A phenylalanine on one strand of the target, with leucines nearby, marked the site for this nanobody. The target was an FHA domain-containing protein from Cystobacter, possibly just one domain of it. Every structure and binding outcome here was computed, not measured.

Target sequence: MGFSVVFIRSEPGFGGDTPMPLGTKTQVPAGVTVFLGRSTDAQIHMPDGTVARLHALLAVMPDKLRLLVVDLGSTNGIHAGGEQRQVTLLASGEEFRIANRYWFRVVLD

Starting nanobody: EVQLVESGGGLVQAGESLRLSCAASGSIANAIPLGWYRQPPGKQREGVAAIILGVIITYAESVKGRFAISKANAKNTVYLQMNSLRPEDTAVYYCKVFLRKELYWGQGTQVTVSS

In silico complex, binder last:
């Protein structure tokens, strides 16, 4: 069991292509840490200069009902619940924003 | 630069136990995350167990209840206790740490479980 992390929208005003197609899903299974970043080592690969090489870590909490999202010291941060967060826990249907631009929804599988 | 060296692998029969160790050349107290991955023959590397933020422990479903991850910060070592081993647990096992904005991998240790 795990979560799907879905790229759902990009903030306007930057032009050019999104770093991945809207609706792109990435699986986060239990027991795995998933990285989000500009680096090809990240499973959620975002080749955009506003995204740190290894920007965020995602992992399923032991209760399997929440997804942990951790900012790994990025310049542009992570936003959830209207606040910038270094660590956040998200339930199914909740959203987070990367680098002030890129929104993702987490969905329990 | 942190160097990681896995040990404790070997050939065992189904139902037996092994304990893997991953010795780090420097402190891992601040590693976020640290964990174990494995690569079965002819397959992609998959996650096995992880410690996140020093206290959150997660396991792959296939090993839950049989494997236990732990760490000893004073020894700069991560452990994986593997009980009730099955032939499908046969793989090269790697430790991984994220430290100081870099990912570090060990060289791997072979675990082979015969019927």
């Amino acid at each position: 069991m795990g979560f799907s992390v879905v790229f759902i929208r990009s903030e306007p005003g930057f032009g050019g292509d999104t770093p991945m197609p809207l609706g792109t899903k990435t699986q986060v299974p239990a027991g795995v840490t998933v990285f989000l970043g500009r680096s090809t080592d990240a499973q959620i690969h975002m080749p955009d200069g506003t995204v740190a090489r290894l920007h965020a870590l995602l992992a399923v909490m032991p209760d399997k009902l929440r997804l942990l999202v951790v900012d790994l010291g990025s310049t542009n941060g992570i936003h959830a619940g209207g606040e910038q967060r270094q660590v956040t826990l998200l339930a199914s249907g909740e959203e987070f924003r990367i680098a002030n631009r890129y929104w993702f929804r987490v969905v329990l599988d | 630069e942190v160097q990681l060296v896995e040990s404790g692998g070997g050939l065992v029969q189904a139902g037996e136990s092994l304990r893997l160790s991953c010795a780090a050349s420097g402190s891992i107290a601040n590693a976020i995350p640290l964990g174990w991955y494995r690569q079965p023959p002819g397959k992609q590397r998959e996650g096995v167990a992880a410690i996140i933020l020093g206290v959150i422990i997660t396991y792959a479903e296939s090993v839950k209840g049989r494997f236990a991850i732990s760490k000893a910060n004073a020894k700069n070592t991560v452990y994986l206790q593997m009980n009730s081993l099955r032939p499908e647990d046969t793989a090269v096992y790697y430790c991984k740490v994220f430290l100081r904005k870099e990912l570090y991998w060990g060289q791997g240790t072979q675990v082979t479980v015969s019927s």

Numbering is sequential along each chain, with no antibody scheme applied. That phenylalanine was the target's Phe35, initially touched by the binder's Pro33, Phe98 and Leu103. All substitutions were in the binder, each made on the running best, beginning with the starting nanobody.

## Variant 1: L53E, Y59M, E102D

The binder's Leu53 lay against target Leu68, Val70 and Val87, its Tyr59 made a backbone hydrogen bond with target Gly31, and its Glu102 formed a salt bridge with target Arg53. The variant showed poorer predicted binding, and no reliable pose emerged. A carboxylate among hydrophobic side chains was a plausible cause, but the three substitutions could not be separated.

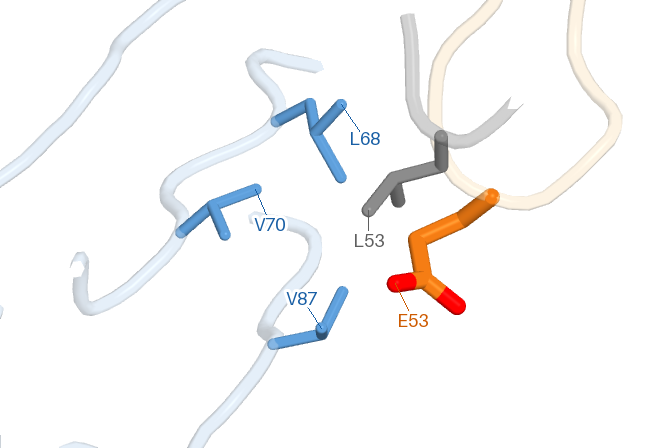
L53E beside target Leu68, Val70 and Val87, with the old side chain gray, the new one orange and target residues blue. The close-ups each come from a single predicted structure, whose polar contacts are dashed; the text goes by what most predictions agree on, which may be fewer bonds.

## Variant 2: L53G

This removed the CDR2 side chain that rested on target Leu68, Val70 and Val87. Predicted binding after L53G was far worse than that of the running best, with no dependable placement. Glycine probably left that hydrophobic patch uncovered and may also have loosened the loop.

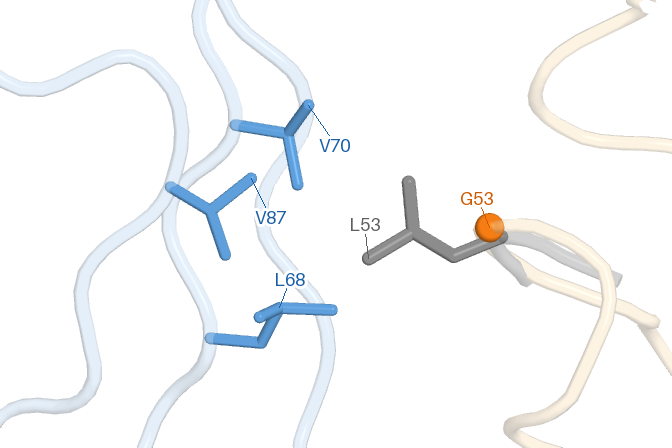
L53G with target Leu68, Val70 and Val87.

## Variant 3: I57P

The binder's Ile57, also in CDR2, only grazed target Pro62. What I57P did to modelled binding was reduce it, leaving the pose uncertain. So slight a contact did not explain the result. Proline restricts the backbone and lacks an amide hydrogen, so it may have distorted CDR2.

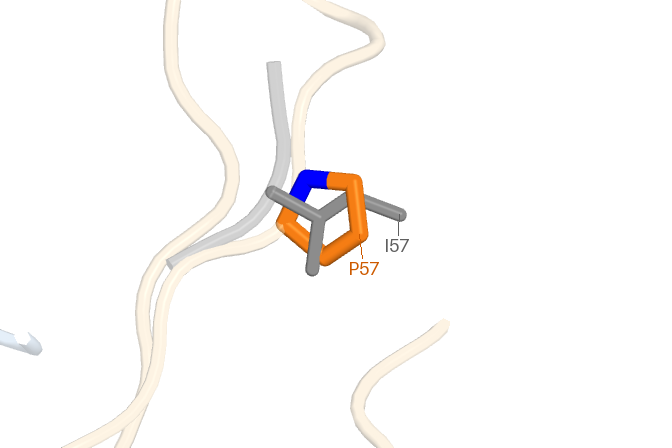
I57P, with no target residue near enough to be drawn.

## Variant 4: I52Y, K96R, L103G

The binder's Ile52 touched target Thr33 and Leu68, its Lys96 hydrogen-bonded to that same threonine, and its Leu103 sat on target Phe35 and Leu54. The variant was predicted to lose a great deal of affinity and could not be placed reliably. Tyrosine may have crowded the interface while glycine stripped away packing, though neither was tested alone.

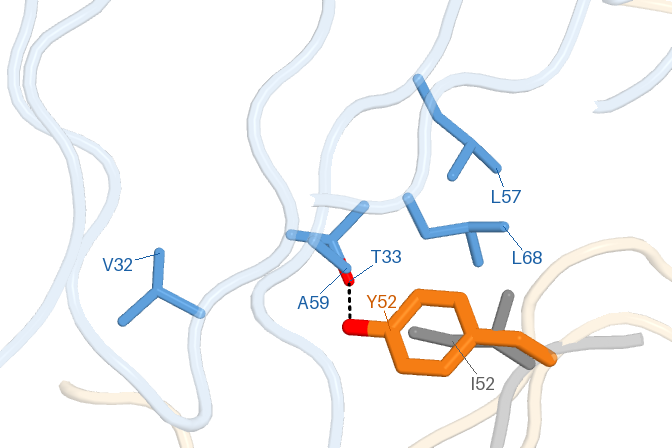
I52Y among target Val32, Thr33, Leu57, Ala59 and Leu68.

## Variant 5: I56V, K96W

The binder's Ile56 contacted target Met61 and Pro62, and its Lys96 donated a hydrogen bond to target Thr33. With this pair, the modelled association seemed to deteriorate sharply, and no credible pose remained. Trading a flexible lysine for a bulky indole looked more disruptive than trimming one methyl group, but that was only an inference.

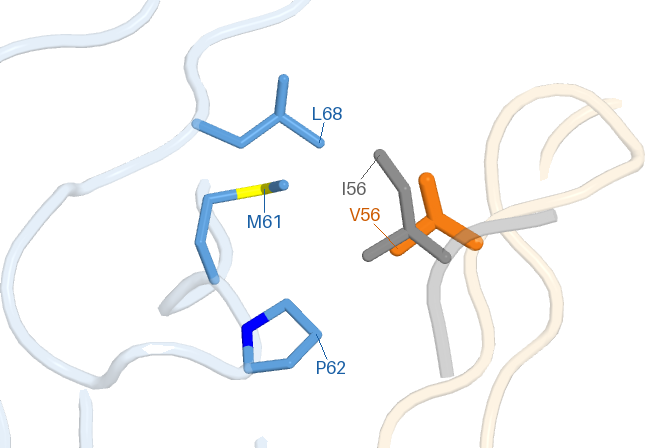
I56V near target Met61, Pro62 and Leu68.

## Variant 6: P33H

The binder's Pro33, in CDR1, packed against target Thr33, Phe35 and Leu57. The P33H variant showed far better predicted binding and became the running best.

His33 hydrogen-bonded to target Thr33 and packed against it and Leu57, while the binder's Ile32 gained contact with target Leu72. In exchange, the binder's Tyr37 and Ile52 lost their contacts with target Thr33, and its Leu53 left target Leu68. A flat aromatic ring may have fitted this surface better, and removing proline may have let CDR1 resettle.

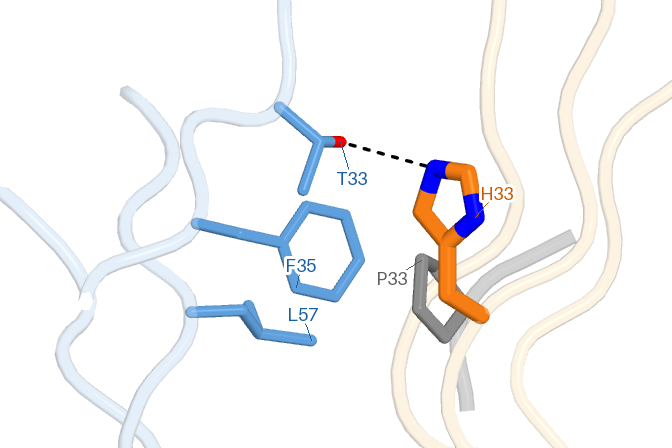
P33H facing target Thr33, Phe35 and Leu57.

## Variant 7: F98H

The binder's Phe98, in CDR3, lay on target Phe35, Leu54 and Leu72. Computed binding after F98H was far worse than that of the running best, and the pose became uncertain. The smaller, more polar imidazole was probably a poor partner for three nonpolar side chains.

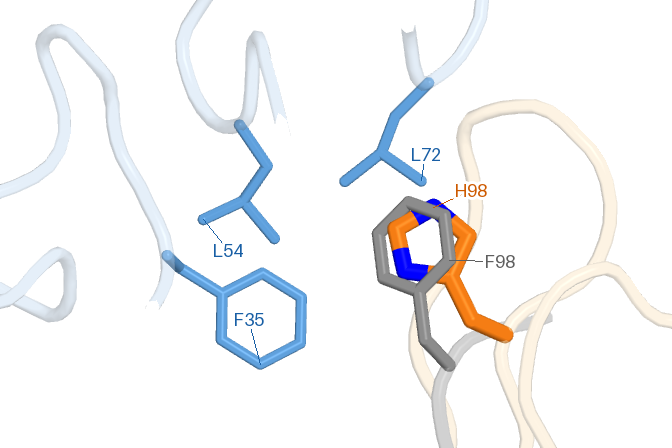
F98H with target Phe35, Leu54 and Leu72.

## Variant 8: Y59R, F98I

The binder's Tyr59 had a backbone hydrogen bond to target Gly31, and its Phe98 covered target Phe35, Leu54 and Leu72. What the pair did to predicted binding was cut it severely.

Arg59 only brushed target Ala30 and Gly31, and Ile98 reached Phe35 but neither leucine. Elsewhere, the binder's Ile52 lost target Leu68 and its Leu103 lost target Phe35, although its His33 gained packing on that phenylalanine and its Thr58 on Gly31. Isoleucine may have been too short to span the patch, but Y59R could have contributed.

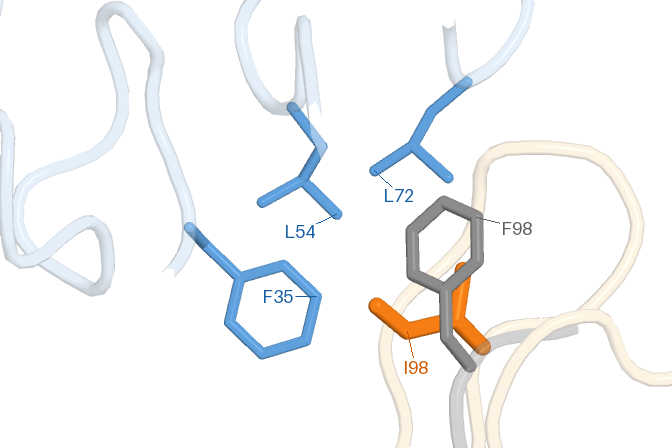
F98I beside target Phe35, Leu54 and Leu72.

## Variant 9: H33F, K101R, E102Q

The binder's His33 hydrogen-bonded to target Thr33 and packed on it and Leu57. Its Lys101 lay against target Gly73, hydrogen-bonding to the backbone, and its Glu102 paired with target Arg53. The variant was predicted to gain affinity, and all three substitutions were carried forward.

The new Phe33 packed on target Thr33, Phe35 and Leu57, while the binder's Phe98 gave up Phe35. Arg101 kept the backbone hydrogen bond, and Gln102 had no stable partner. Better hydrophobic coverage by Phe33 may have outweighed the lost polar contacts, though no substitution could be credited individually.

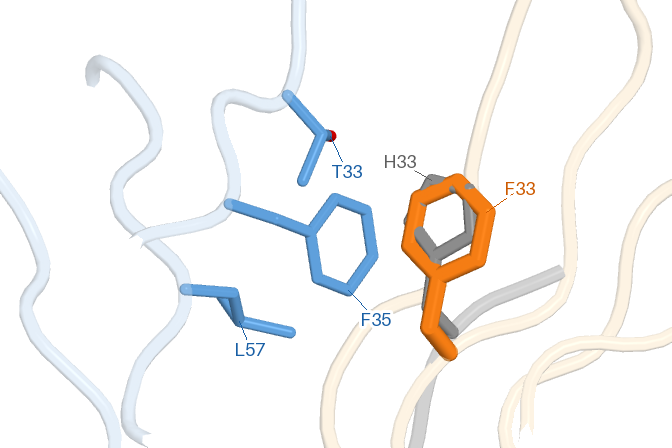
H33F against target Thr33, Phe35 and Leu57.

## Variant 10: I32F, I56V

The binder's Ile32 touched target Leu72, and its Ile56 now sat on target Met61 and Leu68. With these substitutions, the predicted association seemed to weaken. Phe32 still reached Leu72, but Val56 retained only Met61. The larger ring brought no new partner and might have shifted the binder enough to draw the shorter valine away from Leu68.

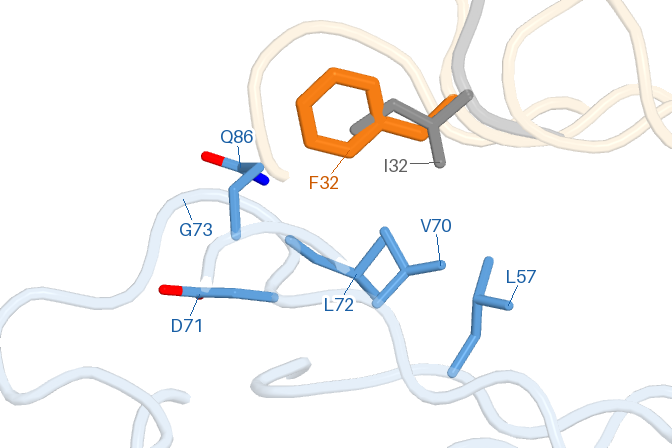
I32F near target Leu57, Val70, Asp71, Leu72, Gly73 and Gln86.

## Variant 11: I52V, I56W

The binder's Ile52 rested on target Leu57 and Leu68, and its Ile56 on target Met61 and Leu68. The variant showed much poorer modelled binding and had no reliable pose. Shrinking one side chain while greatly enlarging the other probably spoiled the fit around their shared partner, Leu68.

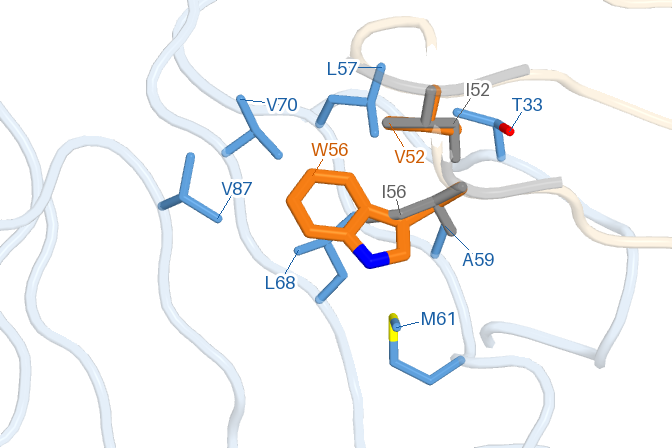
I52V and I56W with target Thr33, Leu57, Ala59, Met61, Leu68, Val70 and Val87.

## Variant 12: I56F, F98Y

The binder's Ile56 contacted target Met61 and Leu68, and its Phe98 contacted target Leu54 and Leu72. Predicted binding after the two substitutions was far worse than that of the running best.

Both new rings kept those partners, and Tyr98 even added a hydrogen bond to the backbone of target Leu72, so the contacts did not explain the loss. Crowding at binder position 56 or the cost of burying a hydroxyl at 98 were possibilities.

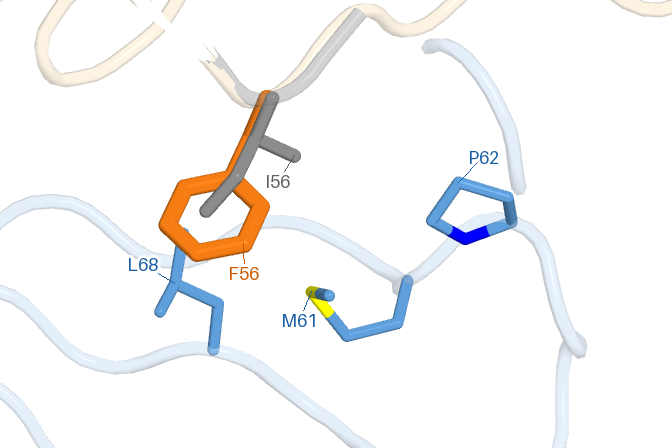
I56F beside target Met61, Pro62 and Leu68.

## Variant 13: F98E

This replaced the binder ring lying on target Leu54 and Leu72. What F98E did to computed binding was reduce it drastically, with no trustworthy pose. Glutamate would have had to shed water against leucines that offered nothing to its charge. Together with F98H, this suggested the position needed a large nonpolar face.

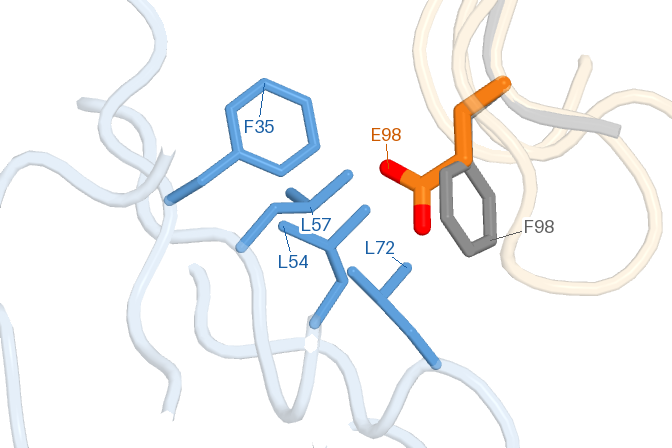
F98E, laid onto the earlier design's pose, with target Phe35, Leu54, Leu57 and Leu72.

## Variant 14: F98M, L103A

The binder's Phe98 packed on target Leu54 and Leu72, and its Leu103 on target Phe35 and Leu54. The variant was expected to lose much of its affinity, and its placement was uncertain. Both replacements were nonpolar, so lost bulk and shape around Leu54 seemed the likelier problem, with the blame undivided between them.

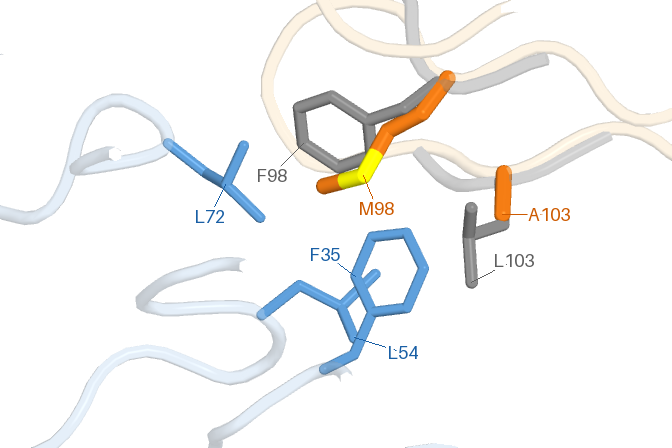
F98M and L103A, laid onto the earlier design's pose, with target Phe35, Leu54 and Leu72.

## Variant 15: F33V, I56V

The binder's Phe33 spanned target Thr33, Phe35 and Leu57, while its Ile56 touched target Met61 and Leu68. With this pair, the modelled association seemed to deteriorate greatly.

Val33 reached only Leu57, and Val56 exchanged Leu68 for target Pro62. Some starting contacts returned: the binder's Tyr37 and Ile52 met target Thr33, and its Thr58 hydrogen-bonded to the target's Gly31 backbone. These apparently could not make up for the smaller side chains.

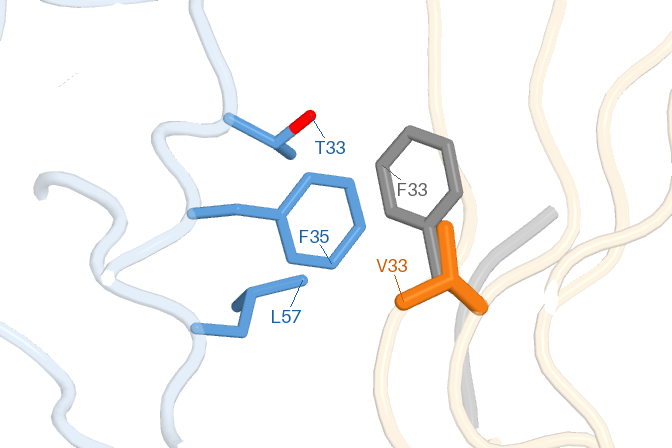
F33V facing target Thr33, Phe35 and Leu57.

## Variant 16: I32R, I56V

The binder's Ile32 lay against target Leu72, and its Ile56 against target Met61 and Leu68. The variant showed essentially unchanged predicted binding and was not carried forward.

Arg32 kept the Leu72 contact and hydrogen-bonded to the backbone of target Asp71, while Val56 held both partners. Unless Arg32 masked a penalty, valine was tolerable here. That pointed tentatively to the accompanying substitutions in the earlier I56V variants.

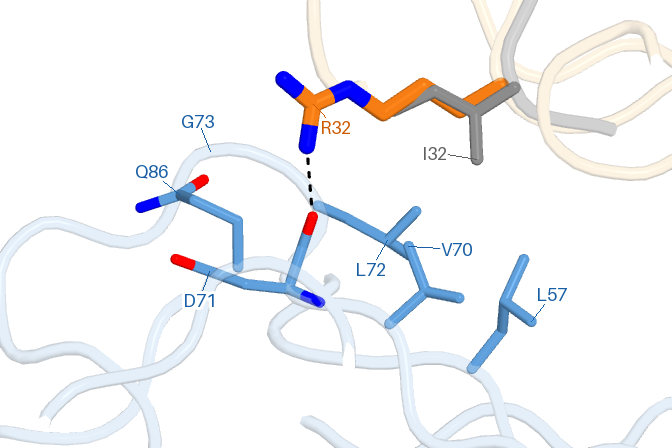
I32R near target Leu57, Val70, Asp71, Leu72, Gly73 and Gln86.

## Variant 17: F33M, Y59D, L103I

The binder's Phe33 covered target Thr33, Phe35 and Leu57, its Tyr59 by now only skimmed target Ala30 and Gly31, and its Leu103 touched target Phe35 and Leu54. Computed binding after these substitutions was far worse than that of the running best.

Met33 and Ile103 both lost Phe35 while keeping their other partners, and Asp59 stayed peripheral. The binder's Ile56 also lost target Leu68, though its Arg101 gained packing on target Gly73. Uncovering Phe35 from two sides was a likely cause.

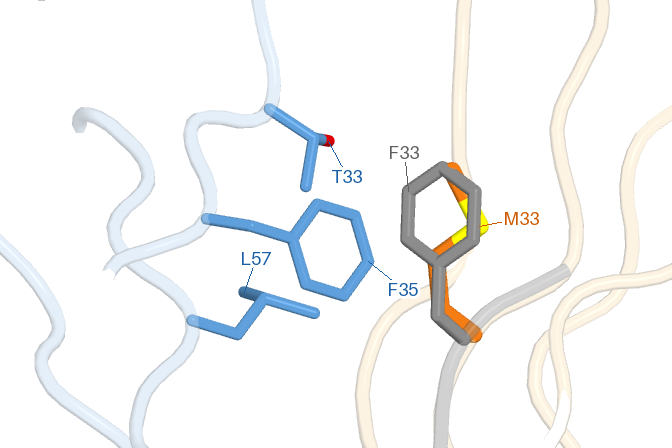
F33M with target Thr33, Phe35 and Leu57.

## Variant 18: Q102E, L103M

The binder's Gln102 had no persistent target contact, and its Leu103 sat on target Phe35 and Leu54. What this pair did to predicted binding was improve it, and both substitutions were kept.

Glu102 restored the salt bridge to target Arg53, and Met103 retained both of leucine's partners. The recovered charge pair was an attractive explanation, but methionine's flexibility may also have improved the packing.

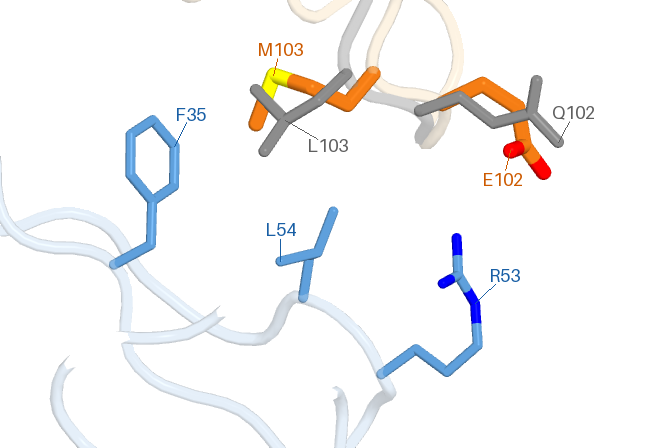
L103M and Q102E with target Phe35, Arg53 and Leu54.

## What the target wanted

Variant 18 was the best design overall, with a confidently modelled interface and far better predicted binding than the start. Its net substitutions were P33F, K101R and L103M.

Final nanobody: EVQLVESGGGLVQAGESLRLSCAASGSIANAIFLGWYRQPPGKQREGVAAIILGVIITYAESVKGRFAISKANAKNTVYLQMNSLRPEDTAVYYCKVFLRREMYWGQGTQVTVSS

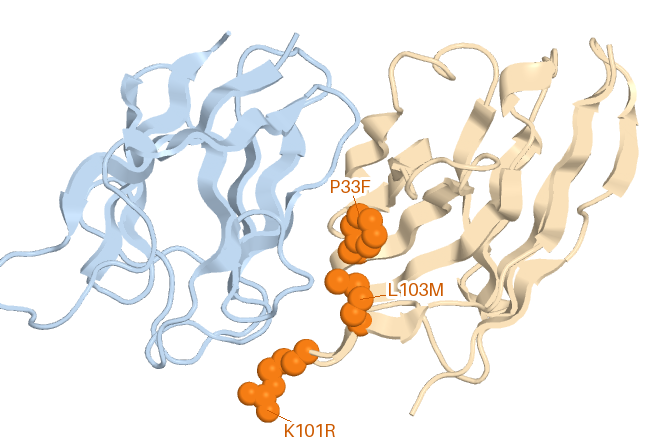
The final complex, with the target pale blue, the binder pale orange and side chains that differ from the start as orange spheres.

The predictions favored hydrophobic coverage of target Phe35 and the nearby leucines. That meant an aromatic ring at binder position 33 over target Thr33, Phe35 and Leu57, phenylalanine at 98 on target Leu54 and Leu72, and methionine or leucine at 103 on target Phe35 and Leu54. The binder's Lys96 also ended up against Phe35.

In CDR2 they favored medium aliphatic side chains: Ile52 on target Leu57, Leu53 on target Val70 and Val87, and isoleucine or perhaps valine at 56 on target Met61 and Leu68. Binder position 32 appeared to accept isoleucine or arginine against target Leu72. The binder's Glu102 paired with target Arg53, and its Glu61 with target Lys64. The binder's own Lys64 remained near that target lysine, a possible repulsion that was never tested.

The clearest things to avoid, each tested alone, were histidine or glutamate at binder position 98, glycine at 53 and proline at 57. From combined substitutions only, the predictions also argued against large rings at 52, 56 or 96, small side chains at 33 or 103, and the other replacements tried for Phe98.